Mutating a minibinder against an importin N-terminal domain-containing protein

The target is an importin N-terminal domain-containing protein: MCAAWYMVHKIIGFAPSLLQVVMTASLDMPVRQAGAIYLKNLVVQFWQEKEPPPQTQPQPQPLPFHIHEQDRAMVRDALVDAMVHAPELIRVQLSSCLGCVLKYDFPGRWTGAVDKVSIYLQSPESAGWAGALLALYTLVKNYE

The starting minibinder is: MSEKKLKKIRKKMIKLFIEFKKFFKEIEKLKKKGGGDEEIKKFRREFRGKISHRIKKAIKEVD

Structure prediction before any mutation:
């Protein structure tokens, strides 16, 4: 991946935009799946706030990158909805994202995660049930 | 998928969610009582063992 791609992930709104691409049913499946894989990798690498490196040099080191809190909030708000409406191939990638987000943010920073999943588990719309069940499984697996 | 099968799956999904909500409430009670990390880990492990395969089975039935 070229250097320009690595710099794009630092733009405010990038992670929510990837999720929007993933949620756009009119886009070609390879594009949607590429977006889901990129989002999953971005979340796995940069979701956790990291401590700065030790100060062993006379000048400050740049802080490690992590996804901006406003972007994290937008991803949290939409991730379960995206899973519920996604095809199976995309849903698998989004469940990895969800697991990582839950590991660091649930329940303390994401108090509404259970309520979000409950809406879809209780819905009569069967098209969303597989996604809702996978979200529940991810909660059970990753609630520590 | 038949209407009868859909109703049966929905009942399973609601039951699974109710069980998870009870589990979540029990963990919060244990934390408020000052329950140790080992007690909470044991309770979580037992619940996960009881419910994980049931959720996976339900997913396969919907797909």
């Amino acid at each position: 991946m070229c250097a320009a791609w690595y710099m794009v992930h630092k733009i405010i709104g990038f992670a929510p935009s990837l999720l929007q691409v993933v949620m756009t049913a009119s886009l070609d499946m390879p594009v949607r799946q590429a977006g889901a894989i990129y989002l999953k990798n971005l979340v796995v690498q940069f979701w956790q706030e990291k401590e700065p490196p030790p100060q062993t040099q006379p000048q400050p080191q740049p802080l490690p990158f992590h996804i901006h809190e406003q972007d994290r909030a937008m991803v949290r708000d939409a991730l379960v909805d995206a899973m519920v409406h996604a095809p199976e191939l995309i849903r698998v990638q989004l469940s990895s994202c969800l697991g990582c987000v839950l590991k660091y943010d649930f329940p303390g920073r994401w108090t509404g995660a259970v309520d979000k999943v409950s809406i879809y588990l209780q819905s009569p719309e069967s098209a969303g049930w597989a996604g809702a069940l996978l979200a529940l499984y991810t909660l059970v697996k990753n609630y520590e | 998928m038949s209407e009868k099968k859909l109703k049966k799956i929905r009942k399973k999904m609601i039951k699974l969610f109710i069980e998870f909500k009870k589990f979540f409430k029990e963990i919060e009670k244990l934390k408020k009582k000052g329950g140790g990390d080992e007690e909470i880990k044991k309770f979580r492990r037992e619940f996960r063992g009881k419910i994980s395969h049931r959720i996976k089975k339900a997913i396969k039935e919907v797909d």

All structures and binding outcomes here are computed predictions, and none has been measured.

What do R10A and L16Y together do to the binder's affinity? They lower predicted affinity sharply, and the variant cannot be placed reliably on the target. In the starting binder's first helix, Arg10 hydrogen-bonds to the backbone of target Gln122 and lies against Pro124 and Trp129, while binder Leu16 only grazes target Leu133 and Leu136. Alanine cannot supply that bond, and tyrosine may crowd the interface, so either could be responsible.

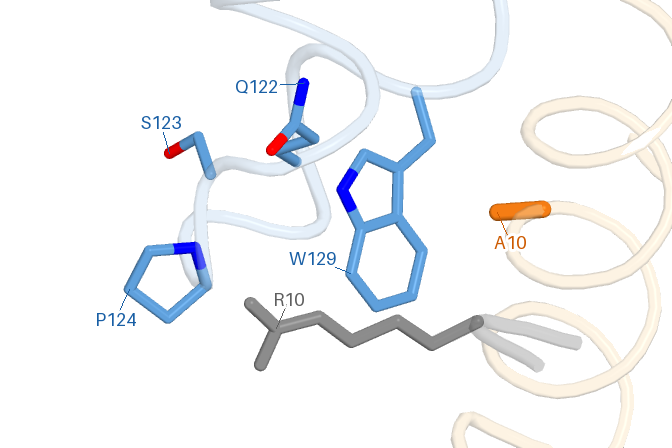
R10A near target Gln122, Ser123, Pro124 and Trp129, with the old side chain gray, the new one orange and target residues blue. Here and below, any dashes link polar atoms that lie close in one sampled model; the description keeps to bonds found in a majority of the models.

Does pairing F17L with S52A sacrifice binding strength? No, predicted strength improves, and this variant becomes the current lead. On the first helix, Leu17 keeps phenylalanine's contacts with target Ser118 and Leu121 and trades Val114 for Gln122. On the second, Ala52 rests against target Tyr137, which serine only brushed, plausibly because a methyl group suits the ring. Binder Lys21 also reaches target Val114, and binder Arg48 forms a salt bridge with target Glu144. Neither mutation can be credited alone.

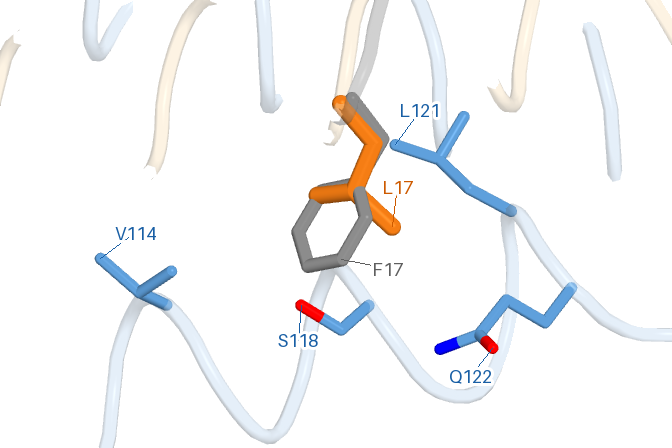
F17L beside target Val114, Ser118, Leu121 and Gln122.

Is I55F likely to strengthen binding? No, it is predicted to weaken it greatly. Ile55, on the binder's second helix, nestles against target Leu133, Leu136 and Tyr137. Phenylalanine keeps Tyr137 and reaches Val140 but leaves both leucines. The binder shifts, and its Ile9 and Met13 lose target Trp129 and Leu121, respectively. The ring seems to be a poor fit here.

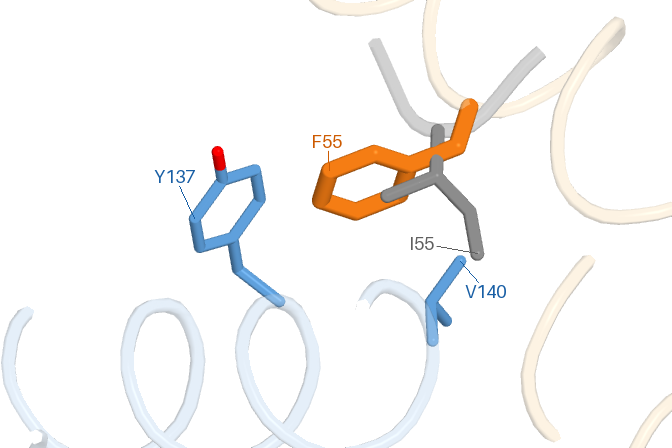
I55F with target Tyr137 and Val140.

Does K21I weaken binding? No, modelled binding looks unaffected, and the current lead keeps lysine. Lys21 on the first helix leans on target Val114, whereas isoleucine only skims Val114 and Ser118. Binder Ile14 gains target Gln122 while binder Arg48 loses its packing against target Val140, changes that may offset each other.

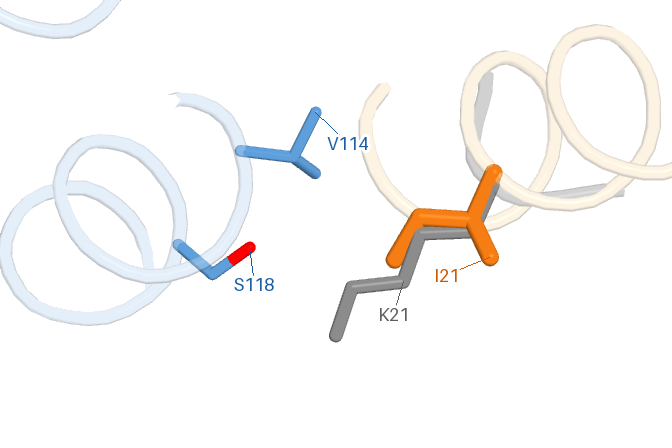
K21I near target Val114 and Ser118.

If you tried F20L with V62K, what would you anticipate? The prediction is a steep decline, with no dependable bound arrangement. Binder Phe20 sits among target Val114, Leu136, Leu139, Val140 and Tyr143, and binder Val62, at the end of the second helix, touches target Trp129. Leucine may underfill the first site, and lysine brings charge to a nonpolar contact, but their effects cannot be separated.

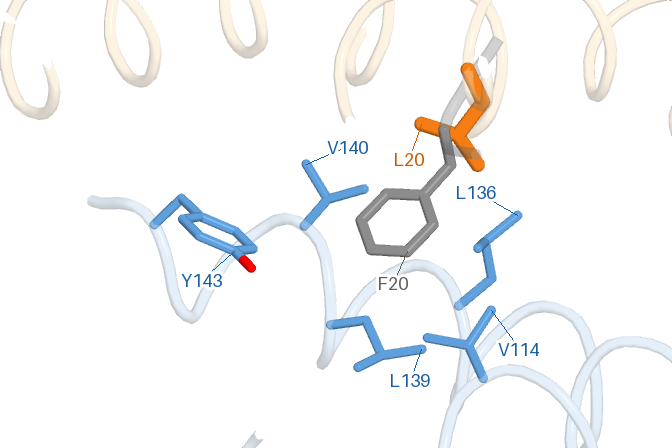
F20L among target Val114, Leu136, Leu139, Val140 and Tyr143.

What do F24V and I55L do to affinity? They lower it in the prediction. Val24 on the first helix retains target Phe106 and Pro107 and adds Tyr143, though it offers less surface than a ring. Binder Leu55 exchanges target Leu133 for Val140, and binder Ile9 and Ala52 lose target Trp129 and Tyr137, respectively. Staying hydrophobic is apparently not enough.

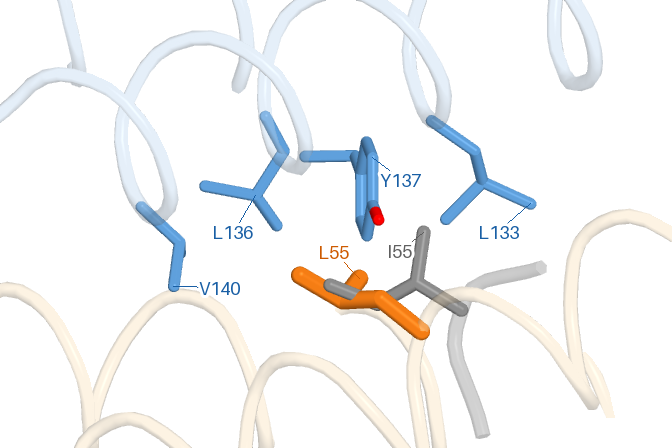
I55L with target Leu133, Leu136, Tyr137 and Val140.

Does I51T sacrifice binding strength? No, computed strength improves, and the mutation joins F17L and S52A in the current lead. Ile51 on the second helix touches target Val140, whereas the smaller, more polar threonine makes no lasting target contact. That lost contact does not explain the gain, although threonine might leave neighboring side chains more room to settle.

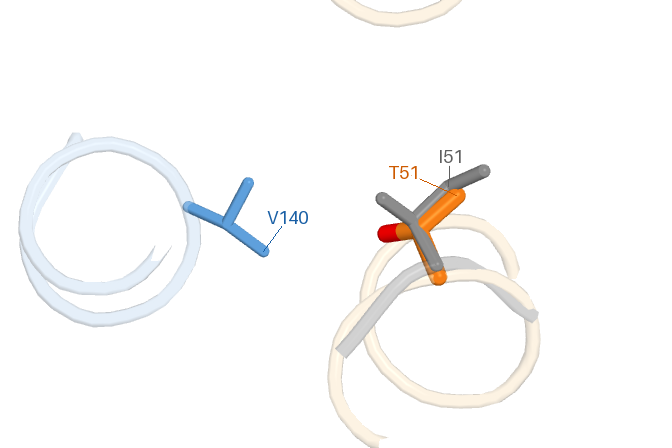
I51T beside target Val140.

Is I55L with K56F likely to strengthen binding? No, predicted binding is far weaker, and no trustworthy placement emerges. In the current lead, Ile55 spans target Leu133, Leu136, Tyr137 and Val140, and its neighbor Lys56 lies along that same tyrosine. Altered branching next to a new bulky ring may disrupt this patch.

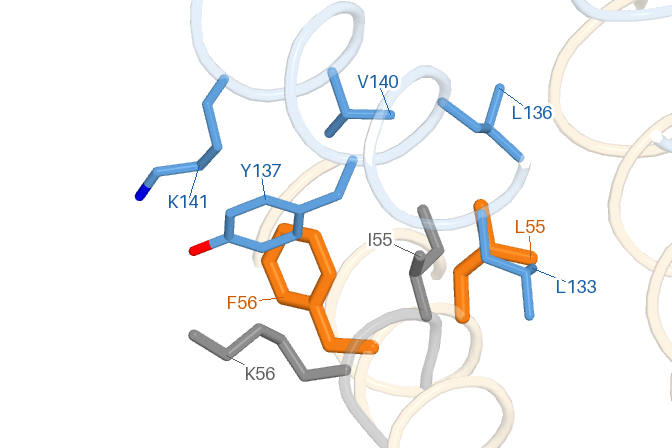
I55L and K56F with target Leu133, Leu136, Tyr137, Val140 and Lys141.

Does combining I55L with I59L weaken binding? Yes, by a large predicted margin. Binder Leu55 again lets go of target Leu133, while Leu59, a helical turn along, still meets target Leu133 and Leu134. Binder Arg48 loses both its packing and its backbone hydrogen bond with target Lys141. Since leucine and isoleucine are the same size, shape probably matters at one or both positions.

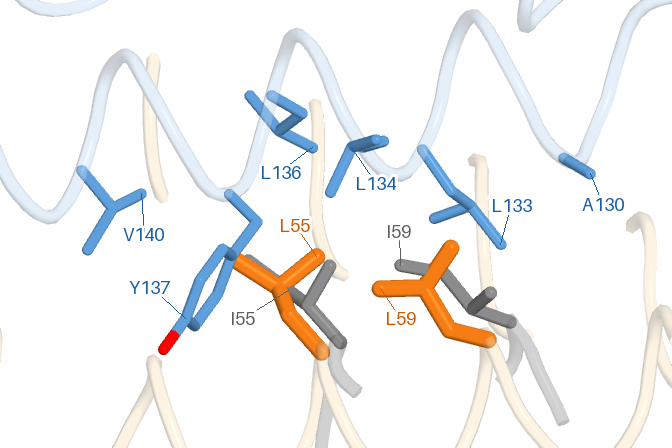
I55L and I59L with target Ala130, Leu133, Leu134, Leu136, Tyr137 and Val140.

If you tried L6A with E38P, what would you expect? Essentially no change is predicted, and neither is carried forward. Early in the first helix, Ala6 still touches target Trp129 as leucine did, and binder Met1 joins it, perhaps compensating. Position 38 on the second helix has no persistent target contact before or after.

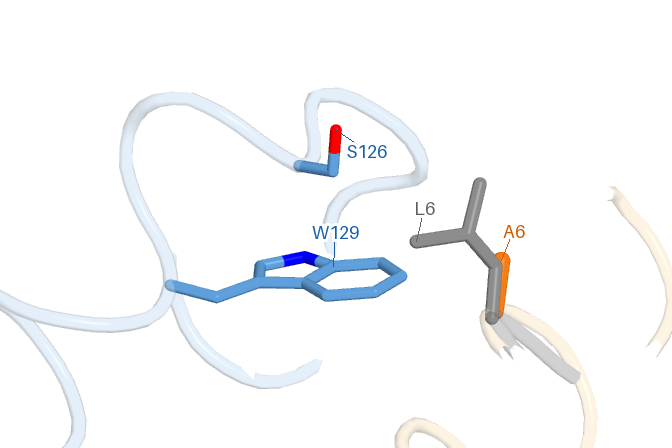
L6A near target Ser126 and Trp129.

What do F24V and K56F do to affinity? They cut predicted affinity severely. Binder Val24 retains target Phe106, Pro107 and Tyr143, and binder Phe56 extends beyond target Tyr137 to Val140 and Lys141. Yet binder Ile9 and Met13 both leave target Trp129, and Met13 also leaves target Leu121. The local gains may come at the expense of packing farther away.

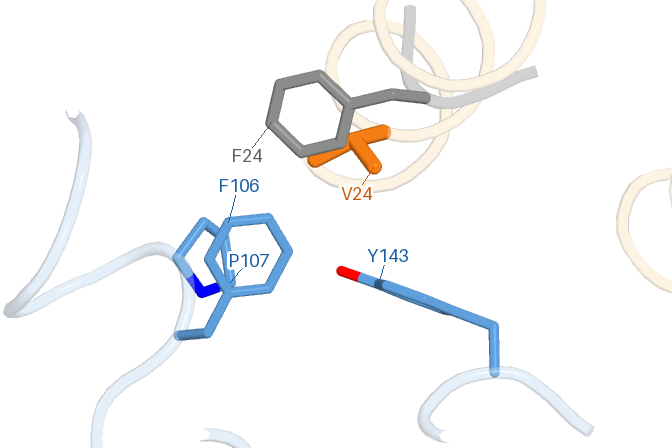
F24V with target Phe106, Pro107 and Tyr143.

Does K15P with F24V sacrifice binding strength? Yes, a great deal in the model. Binder position 15 makes no stable target contact either way, and Val24 keeps phenylalanine's partners. However, the binder moves, and its Ile9 and Met13 again part from target Trp129. Proline lacks the backbone hydrogen that a helix uses for bonding, so it may distort the first helix, adding to any cost of valine.

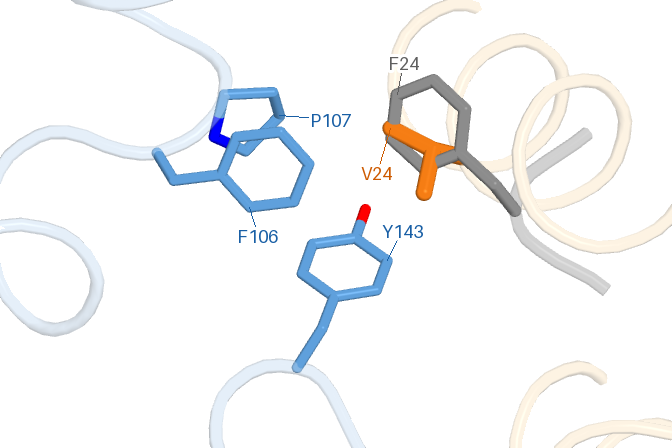
F24V beside target Phe106, Pro107 and Tyr143.

Is F20M likely to strengthen binding? No, it is expected to weaken it substantially. Methionine reaches the same target residues, Val114, Leu136, Leu139 and Val140, while binder Phe24 trades target Pro107 for Val114. A flexible chain probably fills this hydrophobic site less well than a broad, rigid ring, which would also fit the variant containing F20L.

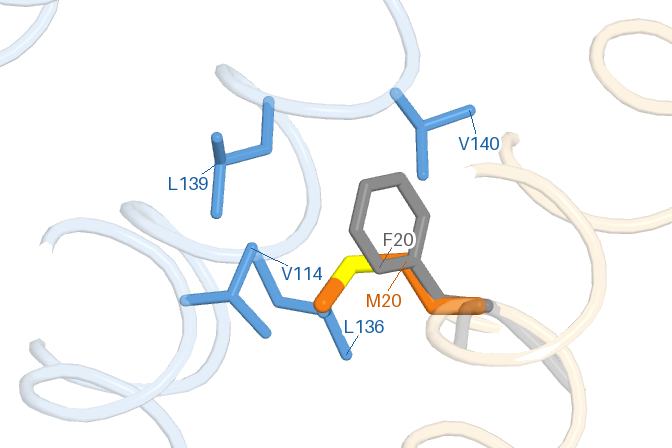
F20M among target Val114, Leu136, Leu139 and Val140.

Does F24V on its own weaken binding? Yes, predicted binding falls. Valine keeps target Tyr143 but loses Phe106 and Pro107. Nearby, binder Ile27 no longer touches that tyrosine, binder Glu28 loses its hydrogen bond to it, and binder Lys31 loses one to the backbone of target Glu144. Every variant with Val24 fares worse, even when it retains its partners, suggesting that the ring's larger surface matters.

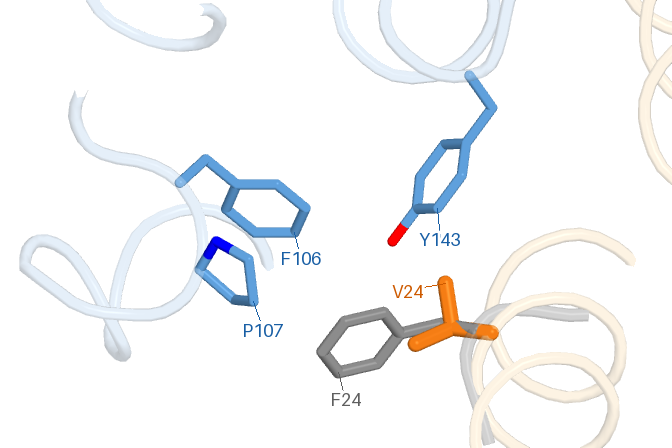
F24V near target Phe106, Pro107 and Tyr143.

If you tried I9T with T51V, what would you anticipate? Computed binding declines. Thr9 on the first helix still meets target Trp129, but with a more polar side chain. Binder Val51 restores contact with target Val140, while binder Arg48 loses hydrogen bonds to the target backbone at Val140 and Tyr143, as does binder Lys31 at target Glu144. This fits a preference for threonine at binder position 51, though I9T may share the blame.

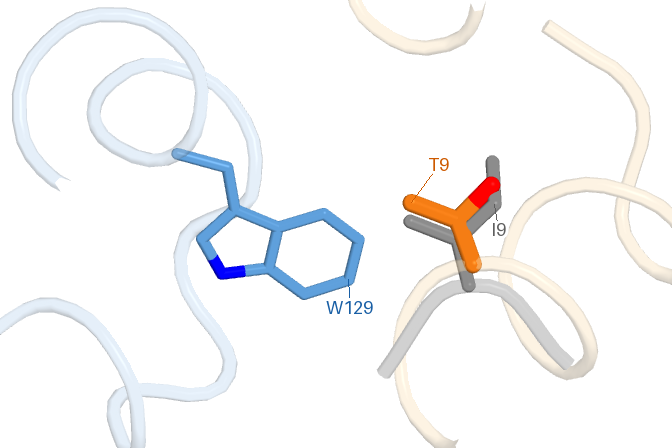
I9T beside target Trp129.

What does E3L do to affinity? Predicted affinity drops steeply, and the binder's placement becomes uncertain. Glu3, near the start of the first helix, has no consistent target contact, so the contacts offer no explanation.

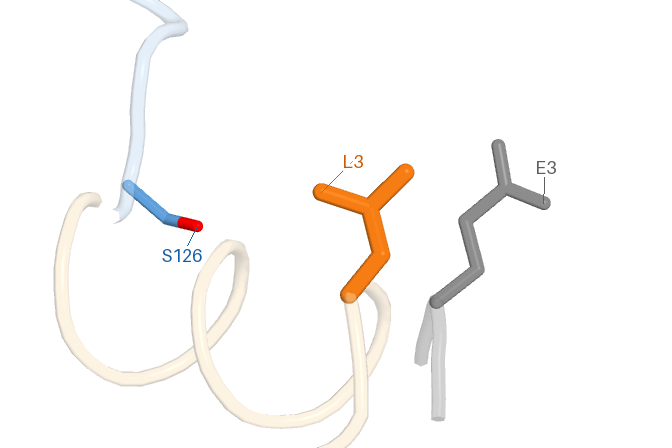
E3L with target Ser126.

The best design overall carries F17L, I51T and S52A. It has a confidently modelled interface and is predicted to bind far better than the start: MSEKKLKKIRKKMIKLLIEFKKFFKEIEKLKKKGGGDEEIKKFRREFRGKTAHRIKKAIKEVD

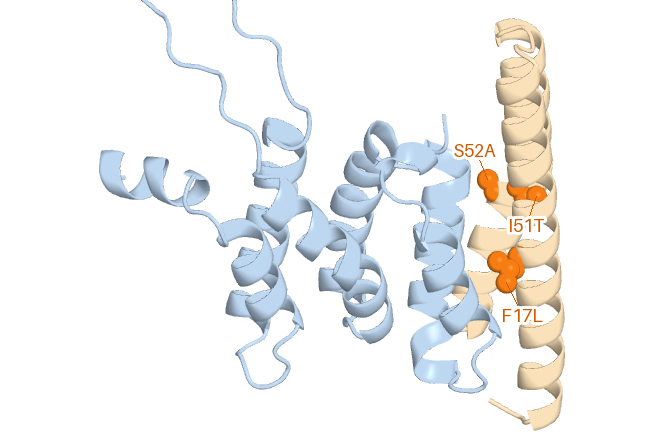
The whole final complex, with the target pale blue, the binder pale orange and the side chains changed by F17L, I51T and S52A as orange spheres.

What, then, does this target want? The predictions favor a closely fitted hydrophobic face across two helices. Binder position 20 prefers phenylalanine against target Val114, Leu136, Leu139 and Val140, as does binder position 24 against target Phe106, Pro107 and Tyr143. Isoleucine at binder position 55 reaches target Leu133, which its modelled replacements miss. The binder's Ile9, Arg10, Met13 and Val62 cover target Trp129, while its Arg10, Lys31, Arg44 and Arg48 donate hydrogen bonds to the target backbone.

The predictions also favor binder Leu17 paired with Ala52, and a small polar threonine at 51. They argue against shrinking the phenylalanines at 20 and 24, putting a ring at 55 or replacing Glu3 with leucine. Less certainly, since these mutations appear only in pairs, they disfavor leucine at 55, phenylalanine at 56 and proline in the middle of the first helix.